Shaping a Helical Minibinder Against HPr

A surface that mixes exposed hydrocarbon with charged and polar groups poses a double problem: a binder must cover the greasy parts while compensating any polar group that it strips of water. The surface here belongs to an HPr family phosphocarrier protein from Bacillales, and the binder is a 68-residue miniprotein. All structures and binding effects described are predictions, not laboratory observations.

Target sequence: MLSHTETMVRIVQEANEFQSSIVLKYNNKFIDAKSLLGLYTTMSDSEEYELHVNGTDAAEATKAMVQVFEKYGLRVKVAAS

Starting binder: NEFIERVRTLIRAFIKVMRILFGRIERLIETGEATPKKLAKQFKMIARDIRVFLRLLREIIEEYEENN

Predicted starting complex, target first:
Amino acid sequence: MLSHTETMVRIVQEANEFQSSIVLKYNNKFIDAKSLLGLYTTMSDSEEYELHVNGTDAAEATKAMVQVFEKYGLRVKVAAS
Amino acid sequence: NEFIERVRTLIRAFIKVMRILFGRIERLIETGEATPKKLAKQFKMIARDIRVFLRLLREIIEEYEENN
């Protein structure tokens, strides 16, 4: 079982494998999923985030991010592109 | 004081994040796994978080100035 910090590191590592912009929306705030500081200051395991992905590899990035969130028991829904 | 607490919280978060990211670089070097490509990738992540830190700090300052 990974700690909250280790979970965020894994999310950031996965996001940084893709060229697409990967952004999480929560309460009208946008969090860059490639920023560990952004996740650390904002993300909690009790929130549902909206996943926004834009770029040439967006389909692959979206699939990977959903899988990472599910693997660590986090809730996310995919925004319409 | 809300302003001081927000700044303190951001600084503590930034210090912790920097320790994590630089710690990963140190481990790559110590284990012999460091390559220029891997190090550049880690430094790009660090640079991104420095930009995020400055943006968040600016937001705290601007919100304070707007309300005081």

Initially, the binder's first helix lays Ala13, Lys16, Val17, Ile20 and Leu21 over a patch formed by target Leu36, Leu37 and Tyr40. On its second helix, Lys41 and Arg48 pair with target Glu17 and Asp32, respectively, while Asp49 meets target Ser35 and the adjoining backbone. Each round alters the current lead, the best design so far, and is judged against it.

The first round combines F43G and K44R and ranks better. Neither second-helix position holds a steady target contact before or after, although binder Lys41 gains one with target Asn16. The contacts do not clearly explain the gain, and neither swap can be credited alone. Both are carried forward.

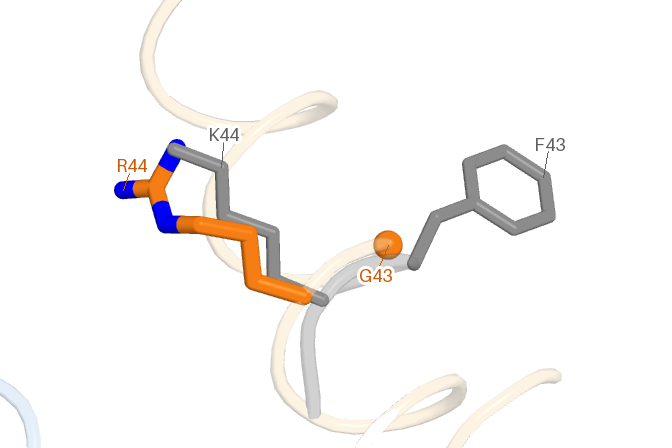
F43G and K44R, with old side chains gray and new ones orange; target residues, blue in close-ups, are too distant to appear here. The close-ups each come from a single predicted structure, whose polar contacts are dashed; a bond that most other predictions lack is treated as absent in the text.

K16F is predicted to be tolerated, without advantage. On the first helix, lysine lies against target Tyr40 and hydrogen bonds to it. Phenylalanine gives up the bond but keeps the contact and reaches target Thr5, while binder Lys41 leaves target Asn16. The exchange appears even, and the current lead stands.

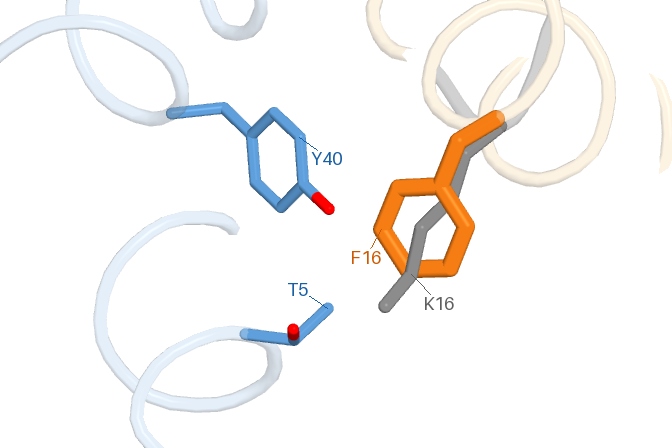
K16F beside target Thr5 and Tyr40.

V17F brings a large predicted loss. Valine nestles against target Leu36, Leu37 and Tyr40, whereas the variant cannot be placed reliably. The ring may be too bulky, but there are no dependable new contacts to confirm this.

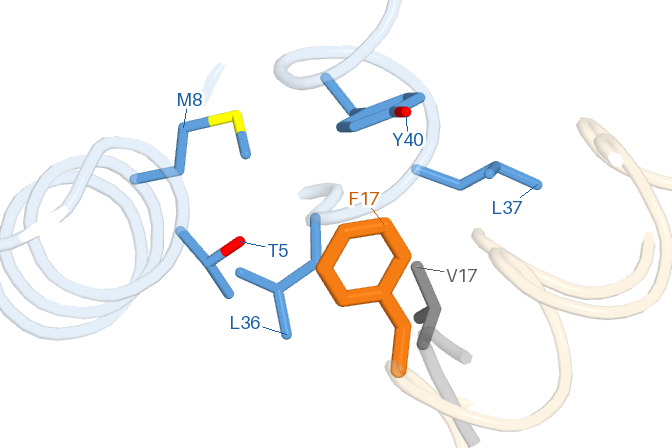
V17F with target Thr5, Met8, Leu36, Leu37 and Tyr40.

R48H ranks far worse. Arginine forms a salt bridge with target Asp32 and runs along Lys34 and Ser35. Histidine hydrogen bonds to Asp32 and still meets Ser35, but this shorter, mostly neutral side chain seems a poor replacement in the ion pair.

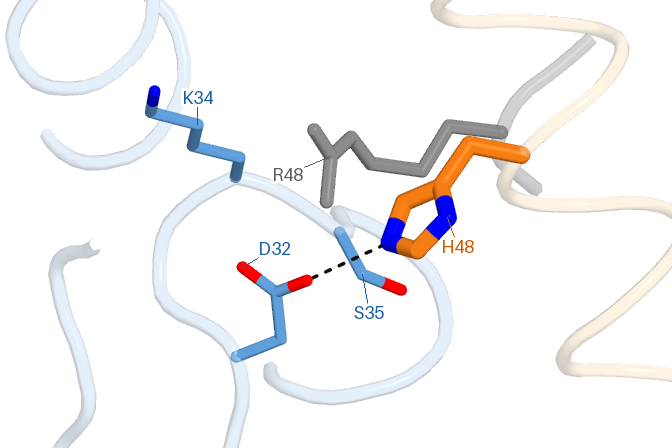
R48H near target Asp32, Lys34 and Ser35.

L56M, on the second helix, is predicted to be advantageous. Leucine only grazes target Leu37 and Thr41, while methionine settles against Leu37. Its flexible, unbranched chain probably reaches that hydrophobic surface more easily. Met56 joins the current lead.

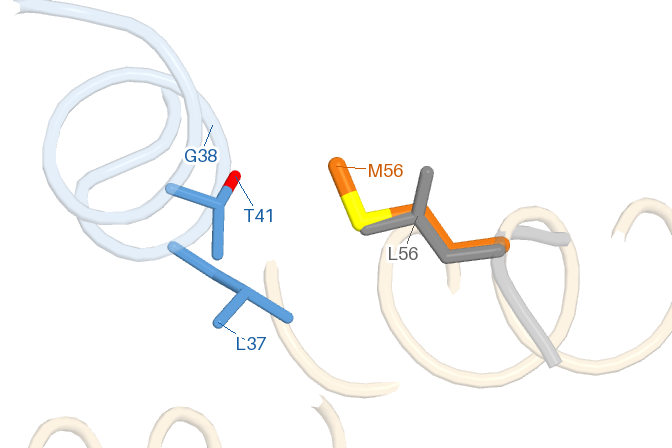
L56M with target Leu37, Gly38 and Thr41.

Together, K41D and D49N are predicted to be severely damaging. Binder Lys41 had a salt bridge to target Glu17, a hydrogen bond to the Gln13 backbone and contact with Asn16; aspartate keeps none of these. Binder Asn49 preserves the hydrogen bonds to target Ser35 and the backbone of Leu36 and Leu37, but fits less closely against those leucines. Elsewhere, binder Phe53 gains target Leu37 and binder Leu21 loses target Leu36. Either swap, or both, could be responsible.

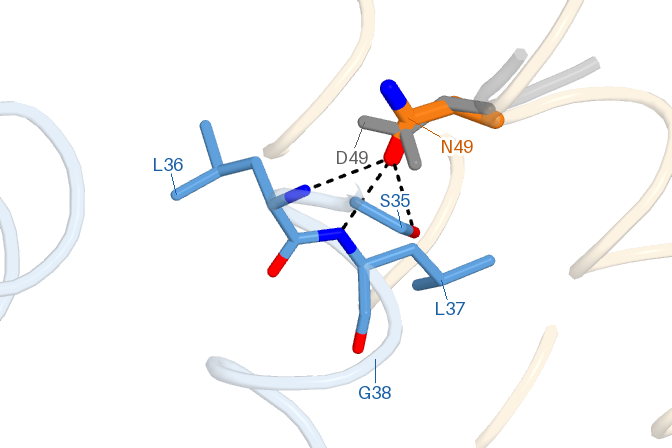
D49N with target Ser35, Leu36, Leu37 and Gly38.

With V17G, the design ranks far worse. Glycine removes the side chain that met target Leu36, Leu37 and Tyr40, and the modelled arrangement becomes uncertain. Lost hydrophobic contact and a looser helix are both plausible causes.

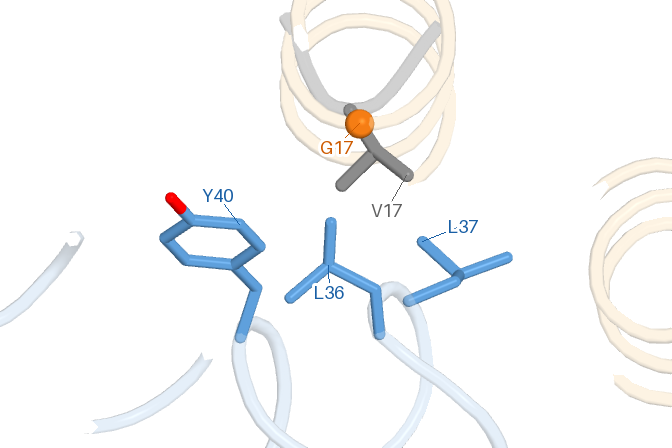
V17G facing target Leu36, Leu37 and Tyr40.

R48Q produces a large predicted loss. Glutamine retains contact with target Ser35, but leaves Lys34 and replaces the Asp32 salt bridge with a hydrogen bond. Binder Met45 also parts from target Asn16. As with histidine, a neutral hydrogen bond appears insufficient.

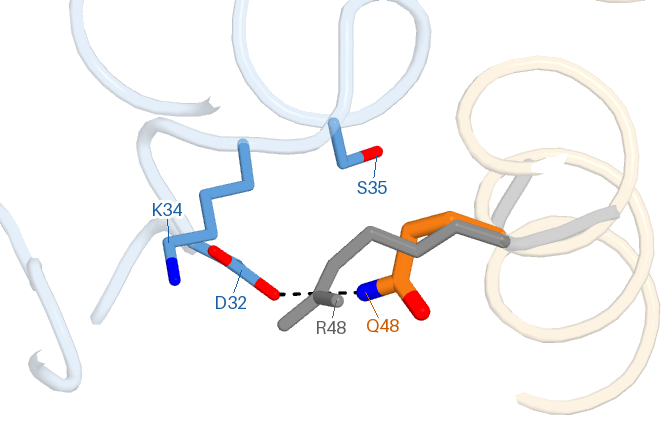
R48Q beside target Asp32, Lys34 and Ser35.

V17S is predicted to be strongly damaging. Serine still touches target Leu36 and Leu37 but misses Tyr40, and binder Met56 loses target Leu37. A small polar side chain presumably covers this greasy patch poorly.

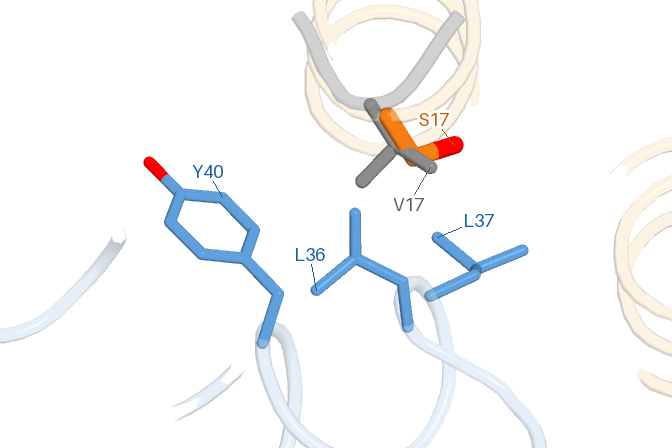
V17S with target Leu36, Leu37 and Tyr40.

R24M, on the first helix, yields a predicted gain. Both side chains rest against target Val9 and Gln13, and methionine forfeits arginine's hydrogen bond to Gln13. With no new contact to explain the result, shedding a bulky positive group is one possible cause. Met24 is carried forward.

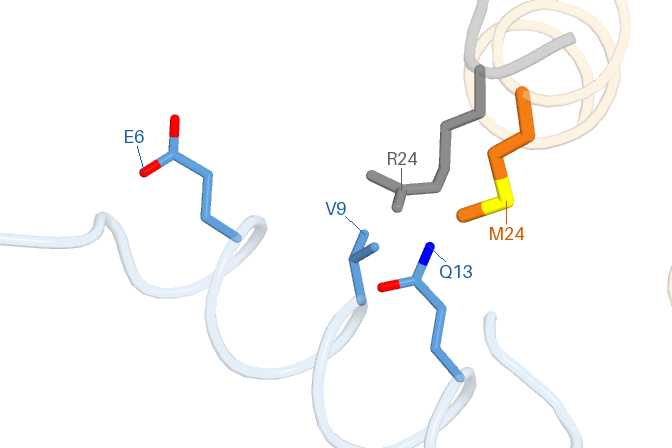
R24M near target Glu6, Val9 and Gln13.

M24E ranks about level with the current lead, which keeps methionine. Glutamate loses target Val9 and merely brushes Gln13. Since this costs so little, the preceding gain may owe more to removing arginine than to methionine's hydrophobic contacts.

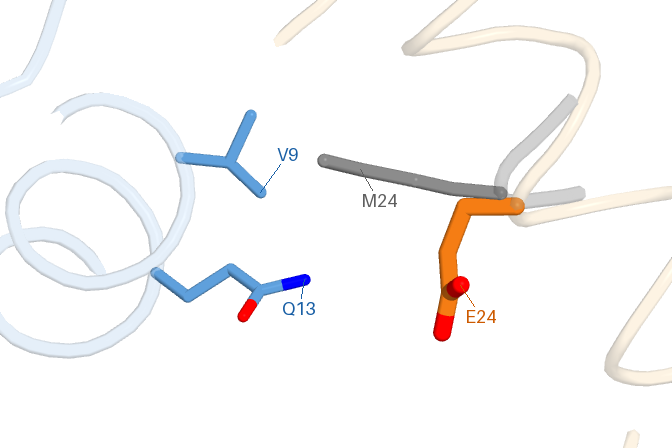
M24E beside target Val9 and Gln13.

The pairing of I11V with K16F is predicted to be tolerated, with no net change. Binder position 11, on the first helix, has no lasting target contact in either form. Phe16 again trades the hydrogen bond to target Tyr40 for contact with Thr5. Neither swap is kept.

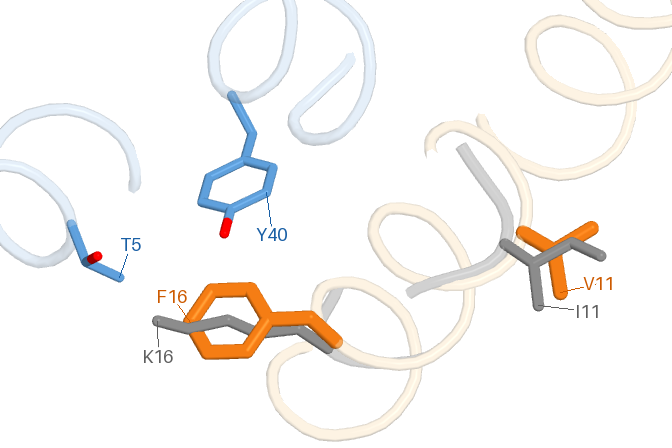
K16F and I11V with target Thr5 and Tyr40.

R48E ranks far worse. The salt bridge and the contacts with target Lys34 and Ser35 disappear, and glutamate places a negative charge near target Asp32. Attraction has probably turned into repulsion.

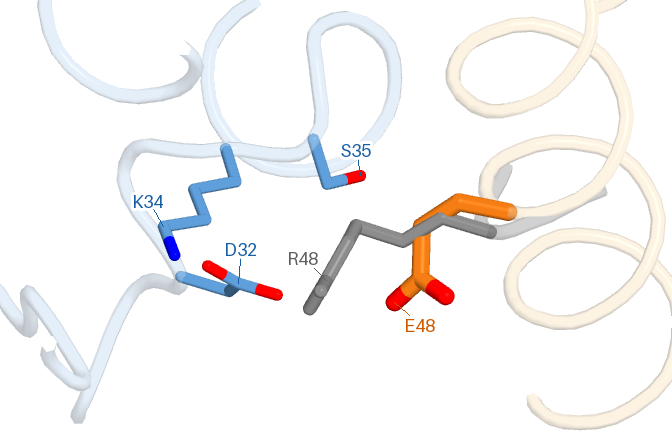
R48E with target Asp32, Lys34 and Ser35.

R48D gives a predicted loss, though a more moderate one. Aspartate keeps none of arginine's contacts, and binder Asp49 sits less closely against target Leu36. The shorter acid may avoid target Asp32, but the contacts do not explain why it costs less than histidine or glutamine. All these replacements share the loss of the salt bridge.

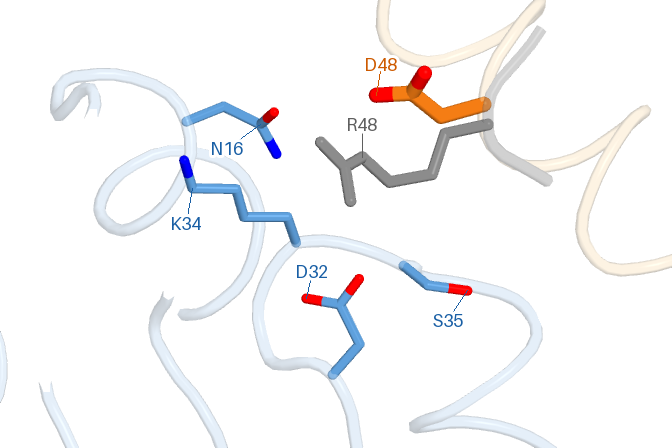
R48D near target Asn16, Asp32, Lys34 and Ser35.

For V17Y, the predicted loss is large. Tyrosine meets target Leu36, Leu37 and Tyr40, as valine does, but binder Lys16 no longer lies against Tyr40, while binder Arg48 draws closer to target Asp32. Touching the same residues need not mean fitting them, and the ring may crowd its neighbours.

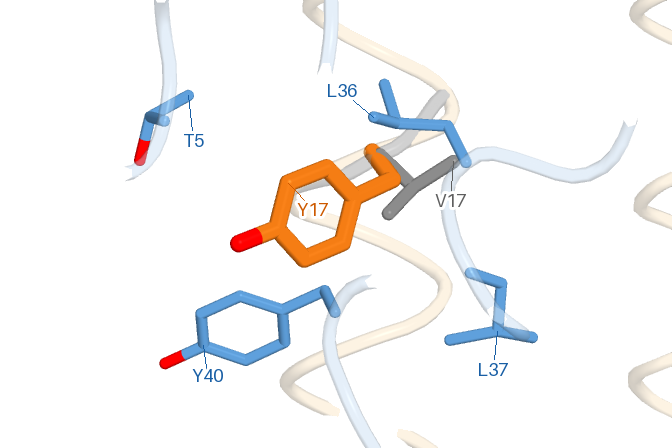
V17Y among target Thr5, Leu36, Leu37 and Tyr40.

D49P is predicted to be highly damaging. Aspartate hydrogen bonds to target Ser35 and the backbone of Leu36 and Leu37, whereas proline only skims them and may also distort the second helix. Binder Met56 loses target Leu37, and binder Arg48 shifts away from the charge of target Lys34. Added contact from binder Ile20 to target Thr5, and from Arg48 to target Asp32, does not compensate.

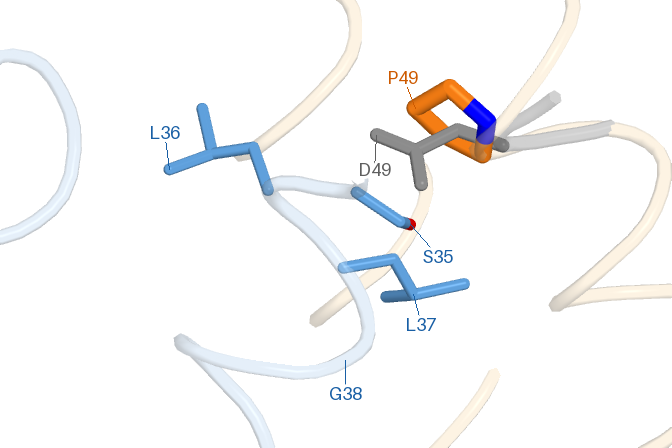
D49P beside target Ser35, Leu36, Leu37 and Gly38.

V52W, on the second helix, ranks worse. Valine touches target Leu37; tryptophan adds Asp32 and Gly38, and binder Met56 reaches target Thr41. The broader contact does not account for the loss, though a large ring beside Asp32 might disturb its polar surroundings.

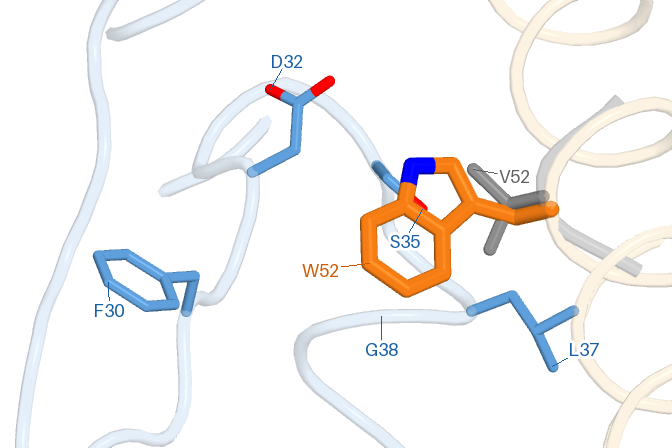
V52W with target Phe30, Asp32, Ser35, Leu37 and Gly38.

K16F, tried alone on the current lead, again ranks about the same. Phenylalanine spans target Thr5 and Tyr40 without lysine's hydrogen bond, apparently another even trade, and the binder retains Lys16.

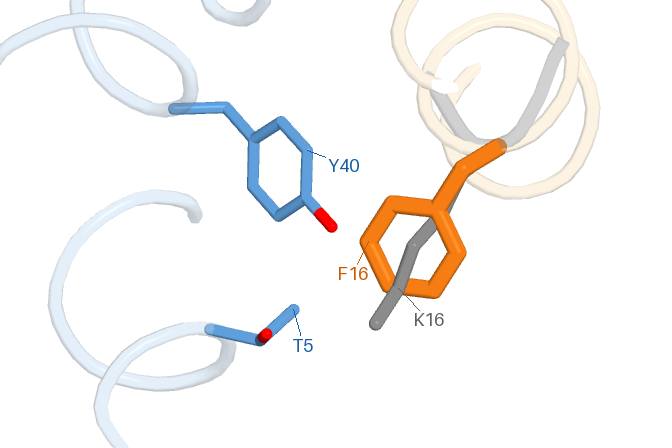
K16F near target Thr5 and Tyr40.

The best design overall carries R24M, F43G, K44R and L56M. It ranks far better than the starting binder, and its interface is predicted with confidence.

Final binder: NEFIERVRTLIRAFIKVMRILFGMIERLIETGEATPKKLAKQGRMIARDIRVFLRMLREIIEEYEENN

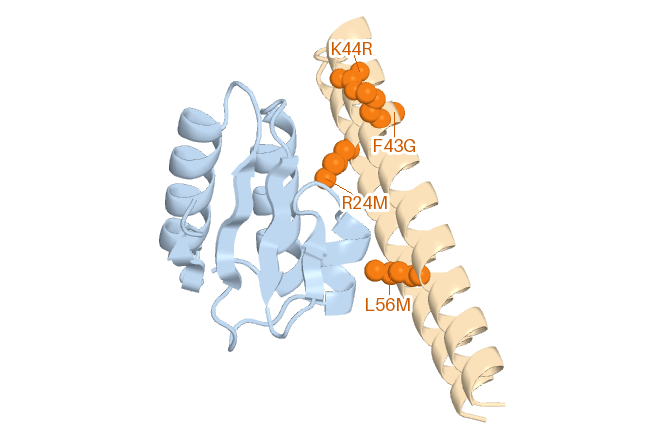
The final complex, with the target pale blue, the binder pale orange and side chains that differ from the start as orange spheres.

Against this target, the predictions favor a compact hydrophobic side chain at binder position 17, facing target Leu36, Leu37 and Tyr40. Valine suits it, while glycine, serine and the aromatic rings tested rank far worse. They also favor Arg48, long and positive, opposite target Asp32, over every neutral or acidic replacement tried. Binder Asp49, bonded to target Ser35 and the neighbouring backbone, and binder Lys41, paired with target Glu17, are worth preserving, although that evidence rests on a double swap and a proline.

Around this core, the predictions prefer methionine to leucine at binder position 56 and valine to tryptophan at 52, both against target Leu37. Position 24 does better with methionine than arginine and accepts glutamate, while position 16 takes lysine or phenylalanine about equally. The changes to avoid are added bulk at 17 or 52, a smaller side chain at 17, proline at 49, and any swap that gives up the salt bridge to target Asp32.